# Reshaping a nanobody against a bacterial SH3b protein

The target was an SH3b domain-containing protein from Desulfobacter hydrogenophilus, and the sequence used may cover just one domain of it. The binding site spanned strands and neighboring loops, combining hydrophobic and aromatic side chains with positively charged ones.

Target sequence: MVVAPPTLIAAQQNNELRTVTCKGEVAVAADTLNVRSGPGMAFKVTNLAYKGENLKIYQESDGWIYVELPSGKLGWVDKKFTRNIDQSPVG

The starting binder, a 119-residue nanobody: QVQLVESGGGLVQAGGTLKLSCAASGSTDDILEMAWYRQAPGKQRELVASIVNDGPRRYADSVKGRFTISKDNAENTLYLRMNSLKPEDTAVYYCKAIGVYDNDPVDYWGQGTQVTVSS

Modelled complex:
Amino acid sequence: MVVAPPTLIAAQQNNELRTVTCKGEVAVAADTLNVRSGPGMAFKVTNLAYKGENLKIYQESDGWIYVELPSGKLGWVDKKFTRNIDQSPVG
Amino acid sequence: QVQLVESGGGLVQAGGTLKLSCAASGSTDDILEMAWYRQAPGKQRELVASIVNDGPRRYADSVKGRFTISKDNAENTLYLRMNSLKPEDTAVYYCKAIGVYDNDPVDYWGQGTQVTVSS
């Protein structure tokens, strides 16, 4: 039995539900990694992720990735502080 | 800003128990993580235990099974229950919080509380 990849559901402006399928995983490479409300240093840190934690990737924007933490929390992290793992299909 | 005040330290015999408290006040809604650190004479400050909202608790190997970290979110108070204390646990224990100020994480430290374990 093939298990479907994790899916994130997000609301759309036109009342159409939209899903985003997990595009792979990365591991946190830094000792701690800021998780932000948006893709950039100007966005508020809302959570922290820790070295070795696996993050599911849903979107990428200009060096930032939208991820799900093991806790289920969502946010943006700087991709340069992550490392690829076997299930990172992007690229 | 966040202020941290530790209490509960003291002199205890080996094998004994202490419970440390750290009361947080100020902008406590922005706290992301809290932790206990300790510094023994002549040593660098080291992590003892940490706790993240909605995340795991972490412990130094030297204290696993003996120390328990917990937090009362209604009182904004961090605890460290220390069982089976050893002379090697003698140190100043510091409370740390990682908060958010101007969108970025900032570290806050308490003044420390002395724990002395006699043999």

Numbering runs sequentially along each chain and follows no antibody scheme. All structures and outcomes were computed, and none was measured experimentally.

In the starting model, the nanobody engaged the target with all three binding loops, or CDRs. In CDR1, Asp30 formed a salt bridge with target Lys44, Leu32 lay against target Leu48, and Glu33 hydrogen-bonded to target Tyr50. In CDR2, Val52 and Arg58 met the same tyrosine, while Asp54 paired with target Lys73.

In CDR3, Ile98 touched target Leu48, Val100 touched target Lys44, and Asn103 ran along the target loop from Ala42 to Val45. Beside it, Asp104 formed a salt bridge with target Arg36, and Pro105 rested on target Asn34 and Val45. Each candidate added a single substitution, chosen by a script, to the best design so far.

## N103W

With N103W in CDR3, predicted binding weakened. The binder's asparagine had hydrogen-bonded to the backbone of target Ala42 and lain against Phe43 and Lys44. The variant could not be placed reliably on the target, perhaps because tryptophan was too bulky to sit along this loop.

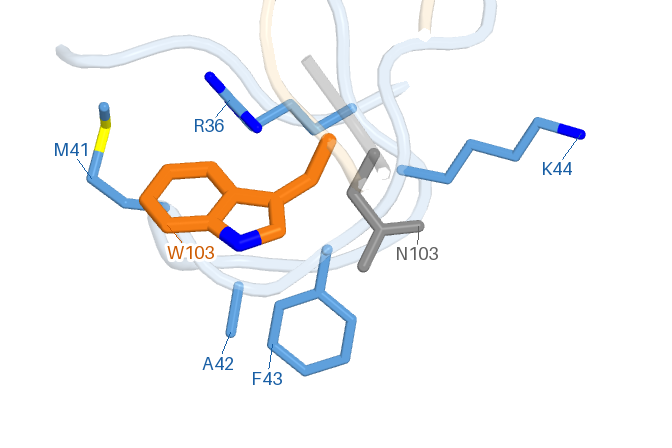
N103W overlaid on the earlier pose, with the old side chain gray, the new one orange and target residues, including Ala42, Phe43 and Lys44, blue. Here and below, any dashes link polar atoms that lie close in one sampled model; some don't hold up in repeat predictions, and the text doesn't count them.

## I98D

Variant I98D behaved as a poorer binder in the prediction. CDR3's Ile98 had made hydrophobic contact with target Leu48, and no dependable binding arrangement emerged with aspartate. A charged carboxylate was probably a poor neighbor for leucine.

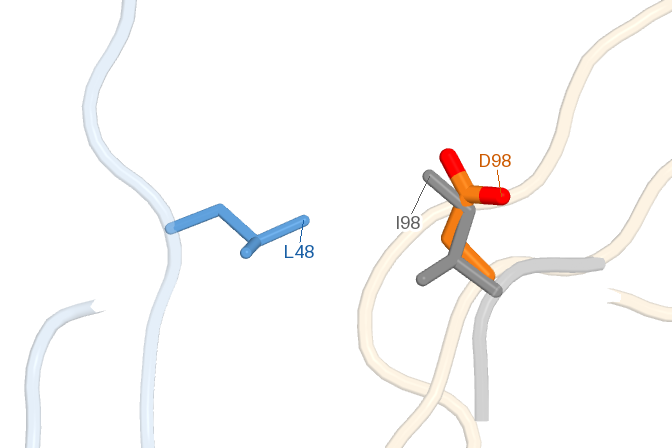
I98D overlaid on the earlier pose beside target Leu48.

## N103S

In the N103S variant, the binder's modelled hold on the target was weaker, and its position was uncertain. Serine is polar like asparagine but shorter, so it may have missed the hydrogen bond to target Ala42 while offering little surface to Phe43 and Lys44.

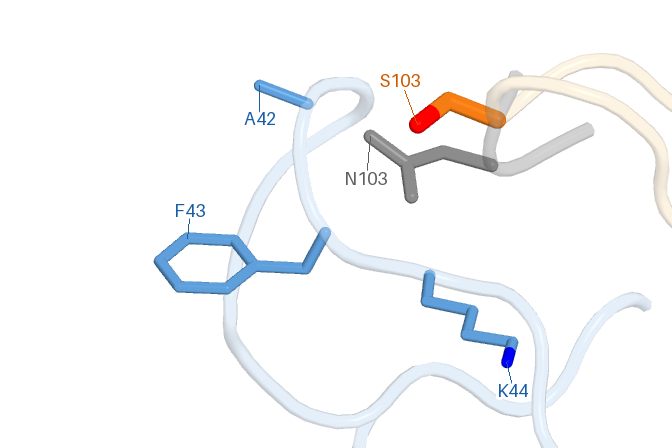
N103S overlaid on the earlier pose beside target Ala42, Phe43 and Lys44.

## I98L

The predicted outcome for I98L, still compared with the starting design, was a loss. Leucine has isoleucine's size and hydrophobicity but branches farther from the backbone. That may have altered the fit against target Leu48, although the complex was too uncertain to show it.

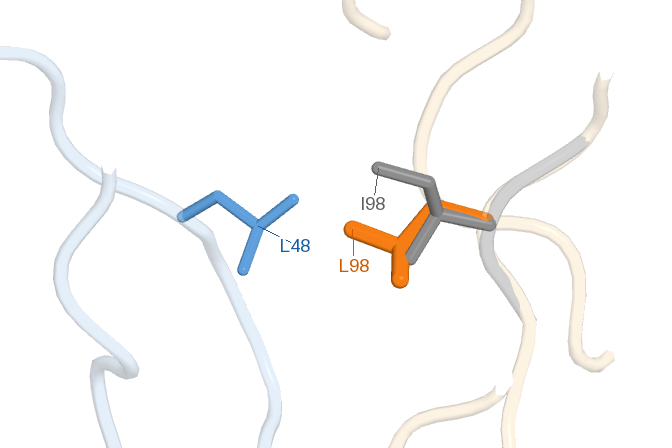
I98L overlaid on the earlier pose beside target Leu48.

## N103V

With N103V, predicted binding improved, making this the best design so far. Valine gave up the side-chain hydrogen bond to target Ala42 and nestled against Ala42, Phe43 and Lys44. The hydrogen bond between the binder's backbone and that of target Val45 survived.

Since serine and tryptophan had both fared worse, this position seemed to suit a compact side chain with enough nonpolar surface to cover the target loop. Valine also favors an extended backbone, which may have supported the pairing with Val45.

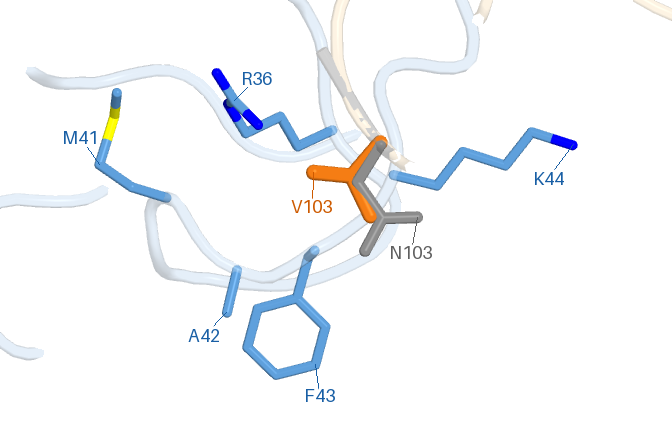
N103V beside target Arg36 and the loop from Met41 to Lys44.

## D30E

Variant D30E, built on the design carrying Val103, was predicted to be a much poorer binder. CDR1's Asp30 had formed a salt bridge with target Lys44. Glutamate kept the negative charge, yet the model found no convincing placement, suggesting that side-chain length or local loop shape mattered here.

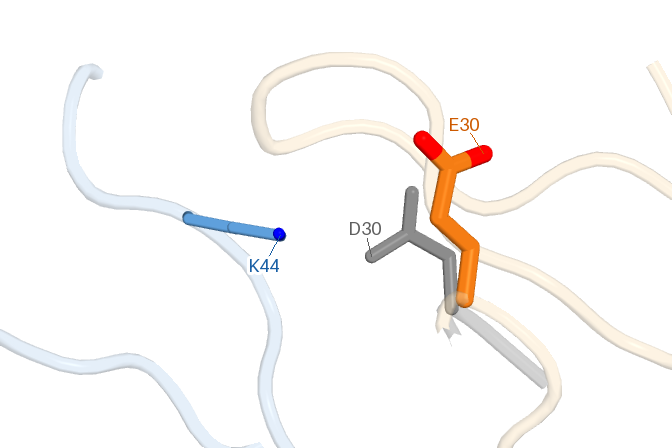
D30E overlaid on the earlier pose beside target Lys44.

## D104N

In the D104N variant, the computed hold on the target was far weaker, and the binding geometry was unresolved. Asparagine has nearly the shape of aspartate but no charge. The likeliest explanation was therefore the loss of CDR3's salt bridge to target Arg36.

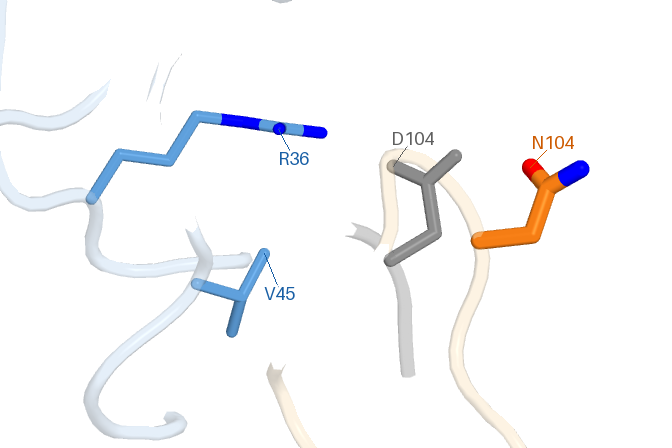
D104N overlaid on the earlier pose beside target Arg36 and Val45.

## L32V

Against the best design so far, L32V brought a large loss in predicted binding. CDR1's Leu32 had by now been resting on target Thr46 as well as Leu48. The variant gave no trustworthy complex, possibly because valine was too short to reach across that strand.

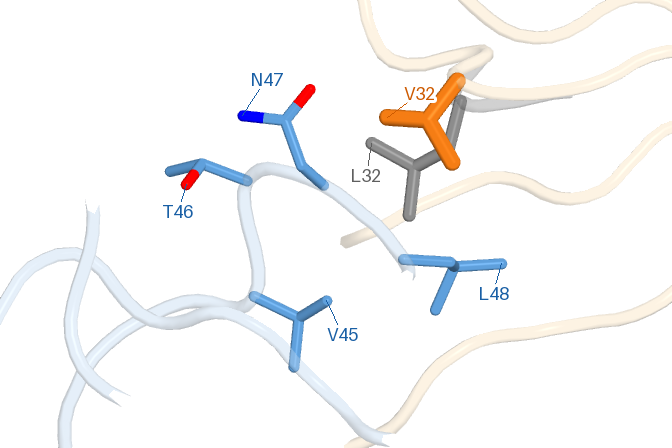
L32V overlaid on the earlier pose beside target Val45 through Leu48.

## D102A

With D102A in CDR3, modelled binding weakened. The binder's Asp102 had only grazed target Lys44, and the variant's placement was unclear, so direct contacts did not explain the result. The aspartate may have helped through longer-range attraction or by shaping its own loop.

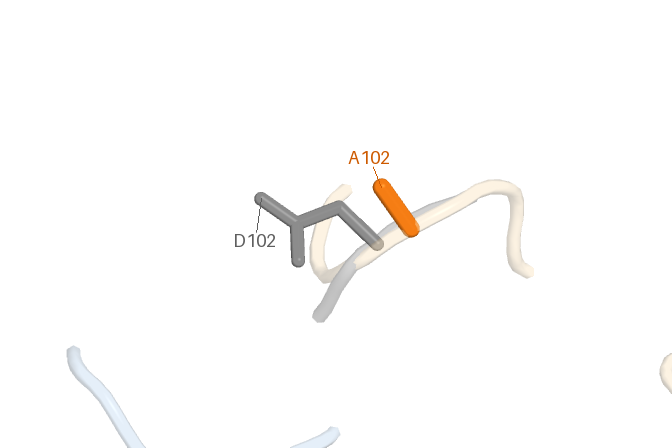
D102A overlaid on the earlier pose, with no target residue near enough to draw.

## V52N

Variant V52N behaved as an improved binder in the model and was carried forward with N103V. CDR2's Val52 had simply leaned against target Tyr50. Asparagine kept that contact and added a hydrogen bond to the tyrosine, while binder Asp54 gained close contact with target Lys73.

Tyrosine offers both a ring to lie against and polar groups to bond with, and engaging both plausibly accounted for the gain.

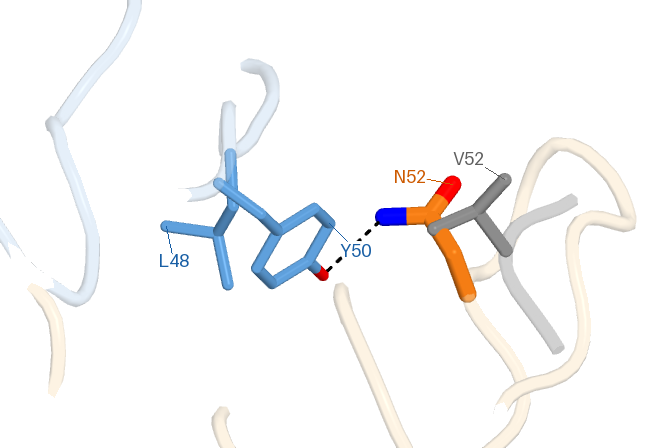
V52N beside target Leu48 and Tyr50.

## I98L alongside V52N/N103V

When I98L was tried on the updated design, the predicted hold on the target was again weaker. This time leucine could be seen to keep isoleucine's contact with target Leu48.

Elsewhere, binder Glu33 gained contact with target Leu48, binder Val100 reached target Val45, and binder Asp54 regained its starting salt bridge to target Lys73. Binder Pro105 lost touch with target Asn34. These shifts did not clearly explain the loss, and they showed that added contacts need not mean a better design.

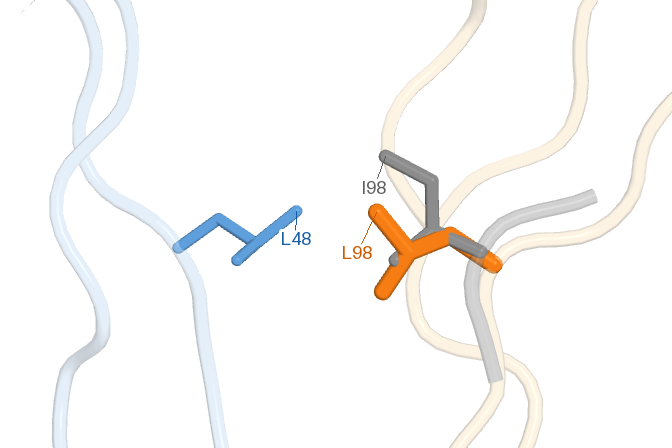
I98L beside target Leu48.

## E33V

The computed binding outcome for E33V, relative to the best design so far, was a large loss. CDR1's Glu33 had both lain against target Tyr50 and hydrogen-bonded to it. Valine is shorter and its side chain cannot make that bond, which may be why no well-defined complex emerged.

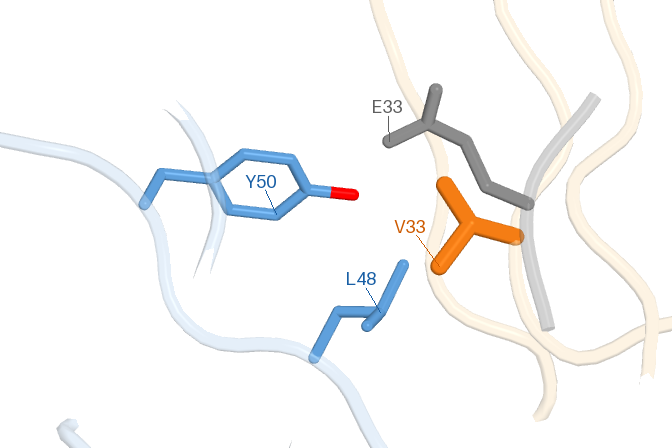
E33V beside target Leu48 and Tyr50.

## D54G

With D54G in CDR2, predicted binding improved, and the substitution was kept. Asp54 had rested against target Lys73, whereas glycine only brushed target Asn47, Ser71 and Lys73. Over in CDR1, Leu32 gained contact with target Val45.

The glycine's own contacts hardly explained the improvement. Removing the side chain may have relieved crowding or freed the backbone, letting the binder settle more favorably.

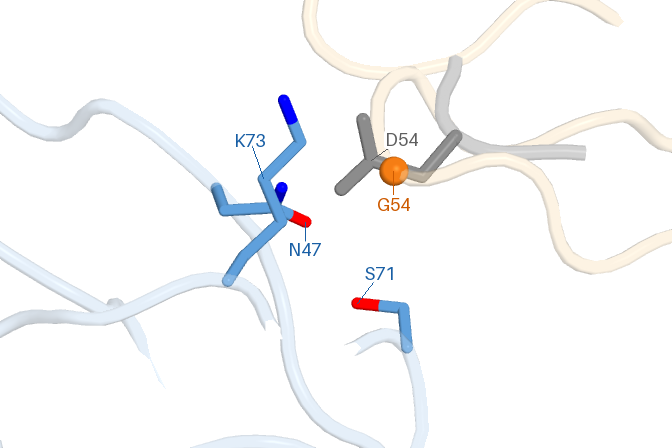
D54G beside target Asn47, Ser71 and Lys73.

## L32Q

Variant L32Q was modelled as a severely compromised binder, with no reliable docking position. Binder Leu32 had been covering target Val45, Thr46 and Leu48. Glutamine has ample length, but its polar amide was probably ill suited to this largely nonpolar patch.

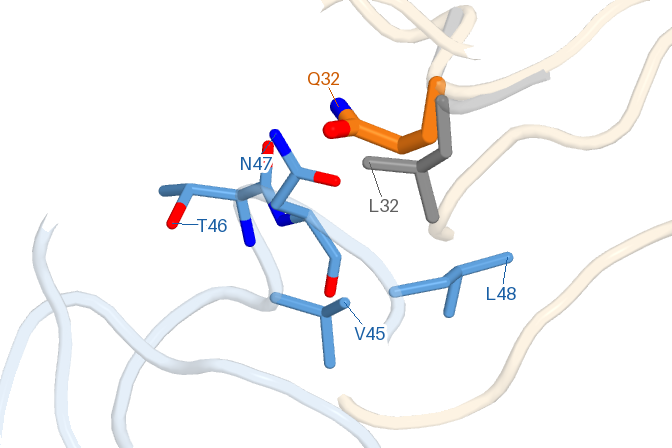
L32Q overlaid on the earlier pose beside target Val45 through Leu48.

## V100Y

In the V100Y variant, the expected hold on the target was far weaker. CDR3's Val100 had sat against target Lys44, whose long hydrocarbon stem can accommodate a small hydrophobic partner. Tyrosine may have crowded the spot, though the variant's contacts could not be established.

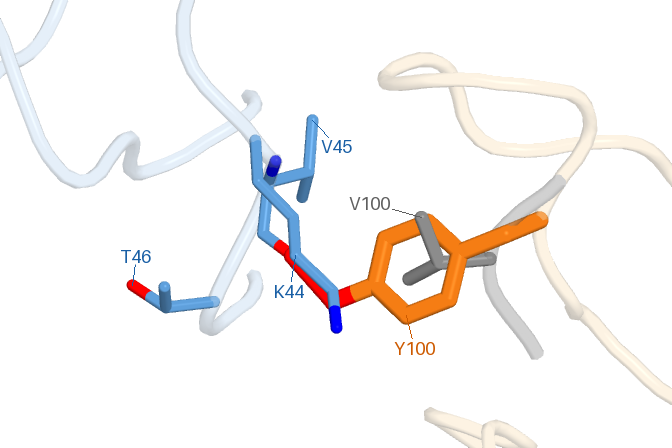
V100Y beside target Lys44, Val45 and Thr46.

## L32I

For L32I, the predicted outcome against the best design so far was a loss. Isoleucine stayed on target Leu48 but traded Val45 and Thr46 for Asn47. Binder Asn52 also lost its hydrogen bond to target Tyr50.

Together with the valine and glutamine results, this suggested that position 32 depended on leucine's particular shape as well as its size and hydrophobicity.

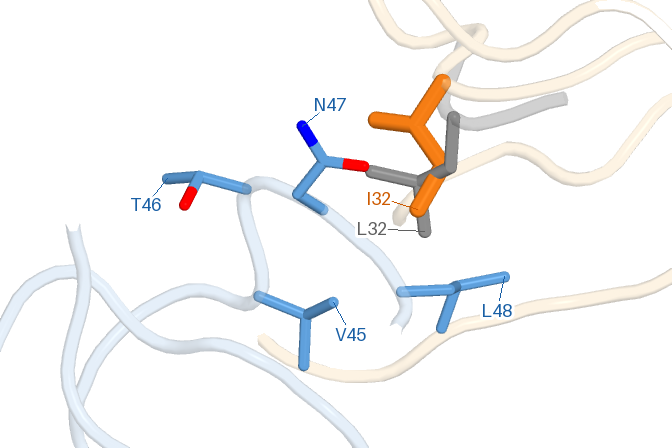
L32I beside target Val45, Thr46, Asn47 and Leu48.

## V103W

With V103W, computed binding weakened sharply. Tryptophan kept the backbone hydrogen bond to target Val45 and the contact with Lys44, but lost valine's contacts with Ala42 and Phe43. The larger side chain thus engaged less of the target loop, supporting the idea that it fitted poorly there.

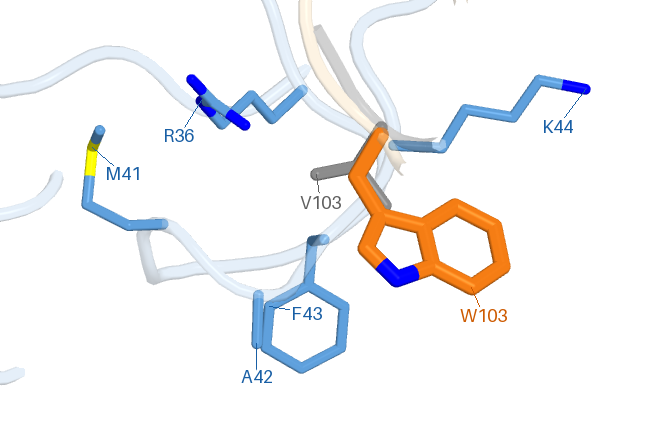
V103W beside target Arg36 and the loop from Met41 to Lys44.

## P56V

Variant P56V behaved as a stronger binder in the prediction and was retained. CDR2's Pro56 had touched target Ser71, while valine lay against target Tyr50 instead. Binder Ile98 lost its contact with target Leu48.

Extra nonpolar contact with the tyrosine may have outweighed those losses. Release from proline's backbone constraint could also have contributed.

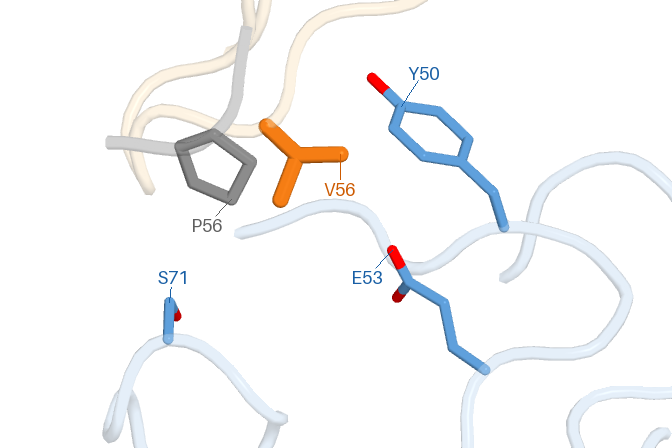
P56V beside target Tyr50, Glu53 and Ser71.

## The combined design: V52N/D54G/P56V/N103V

The best design overall had this sequence: QVQLVESGGGLVQAGGTLKLSCAASGSTDDILEMAWYRQAPGKQRELVASINNGGVRRYADSVKGRFTISKDNAENTLYLRMNSLKPEDTAVYYCKAIGVYDVDPVDYWGQGTQVTVSS

It was predicted to bind far better than the starting nanobody, and its interface was modelled with confidence. Three of its four substitutions lay in CDR2. There, Asn52 hydrogen-bonded to target Tyr50 and the backbone of Leu48, while the unchanged Asn53 bonded to target Asn47 and the backbone of Thr46. The salt bridges to target Lys44 and Arg36 remained.

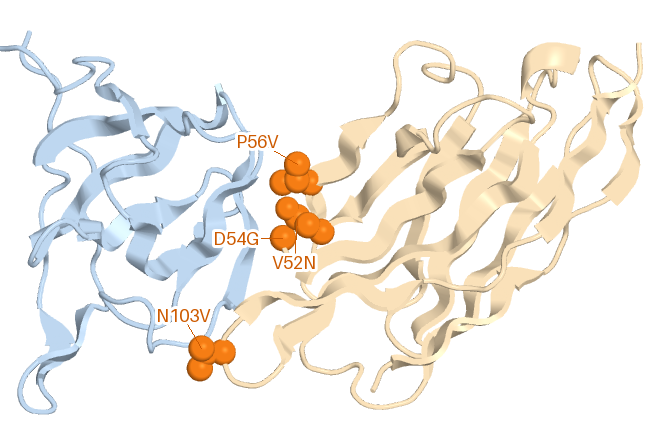
The final complex, with the target pale blue, the binder pale orange and the V52N/D54G/P56V/N103V substitutions as orange spheres.

## What this target wants from a binder

The predictions favored surrounding target Tyr50 with mixed chemistry: hydrogen bonds from binder Glu33 and Asn52, and close contact from Val56 and Arg58. Nearby, glycine was preferred to aspartate at binder position 54, and the best design did without a salt bridge to target Lys73.

Along the target stretch from Ala42 to Leu48, they favored closely fitting hydrophobic side chains. That meant leucine at binder position 32 and compact valines at 100 and 103, with the backbone of 103 bonded to target Val45. Isoleucine was the best residue tried at binder position 98, although its direct contact was gone in the final model. Aspartates were preferred at binder positions 30 and 104, opposite target Lys44 and Arg36, and for less clear reasons at 102.

The models argued against large aromatics at binder positions 100 and 103, serine at 103, polar replacements at 32 and 98, and removal of the acidic groups at 33, 102 and 104. Even conservative substitutions such as D30E, L32I and I98L lowered predicted binding, so the exact length and branching of a side chain appeared to matter alongside its chemistry.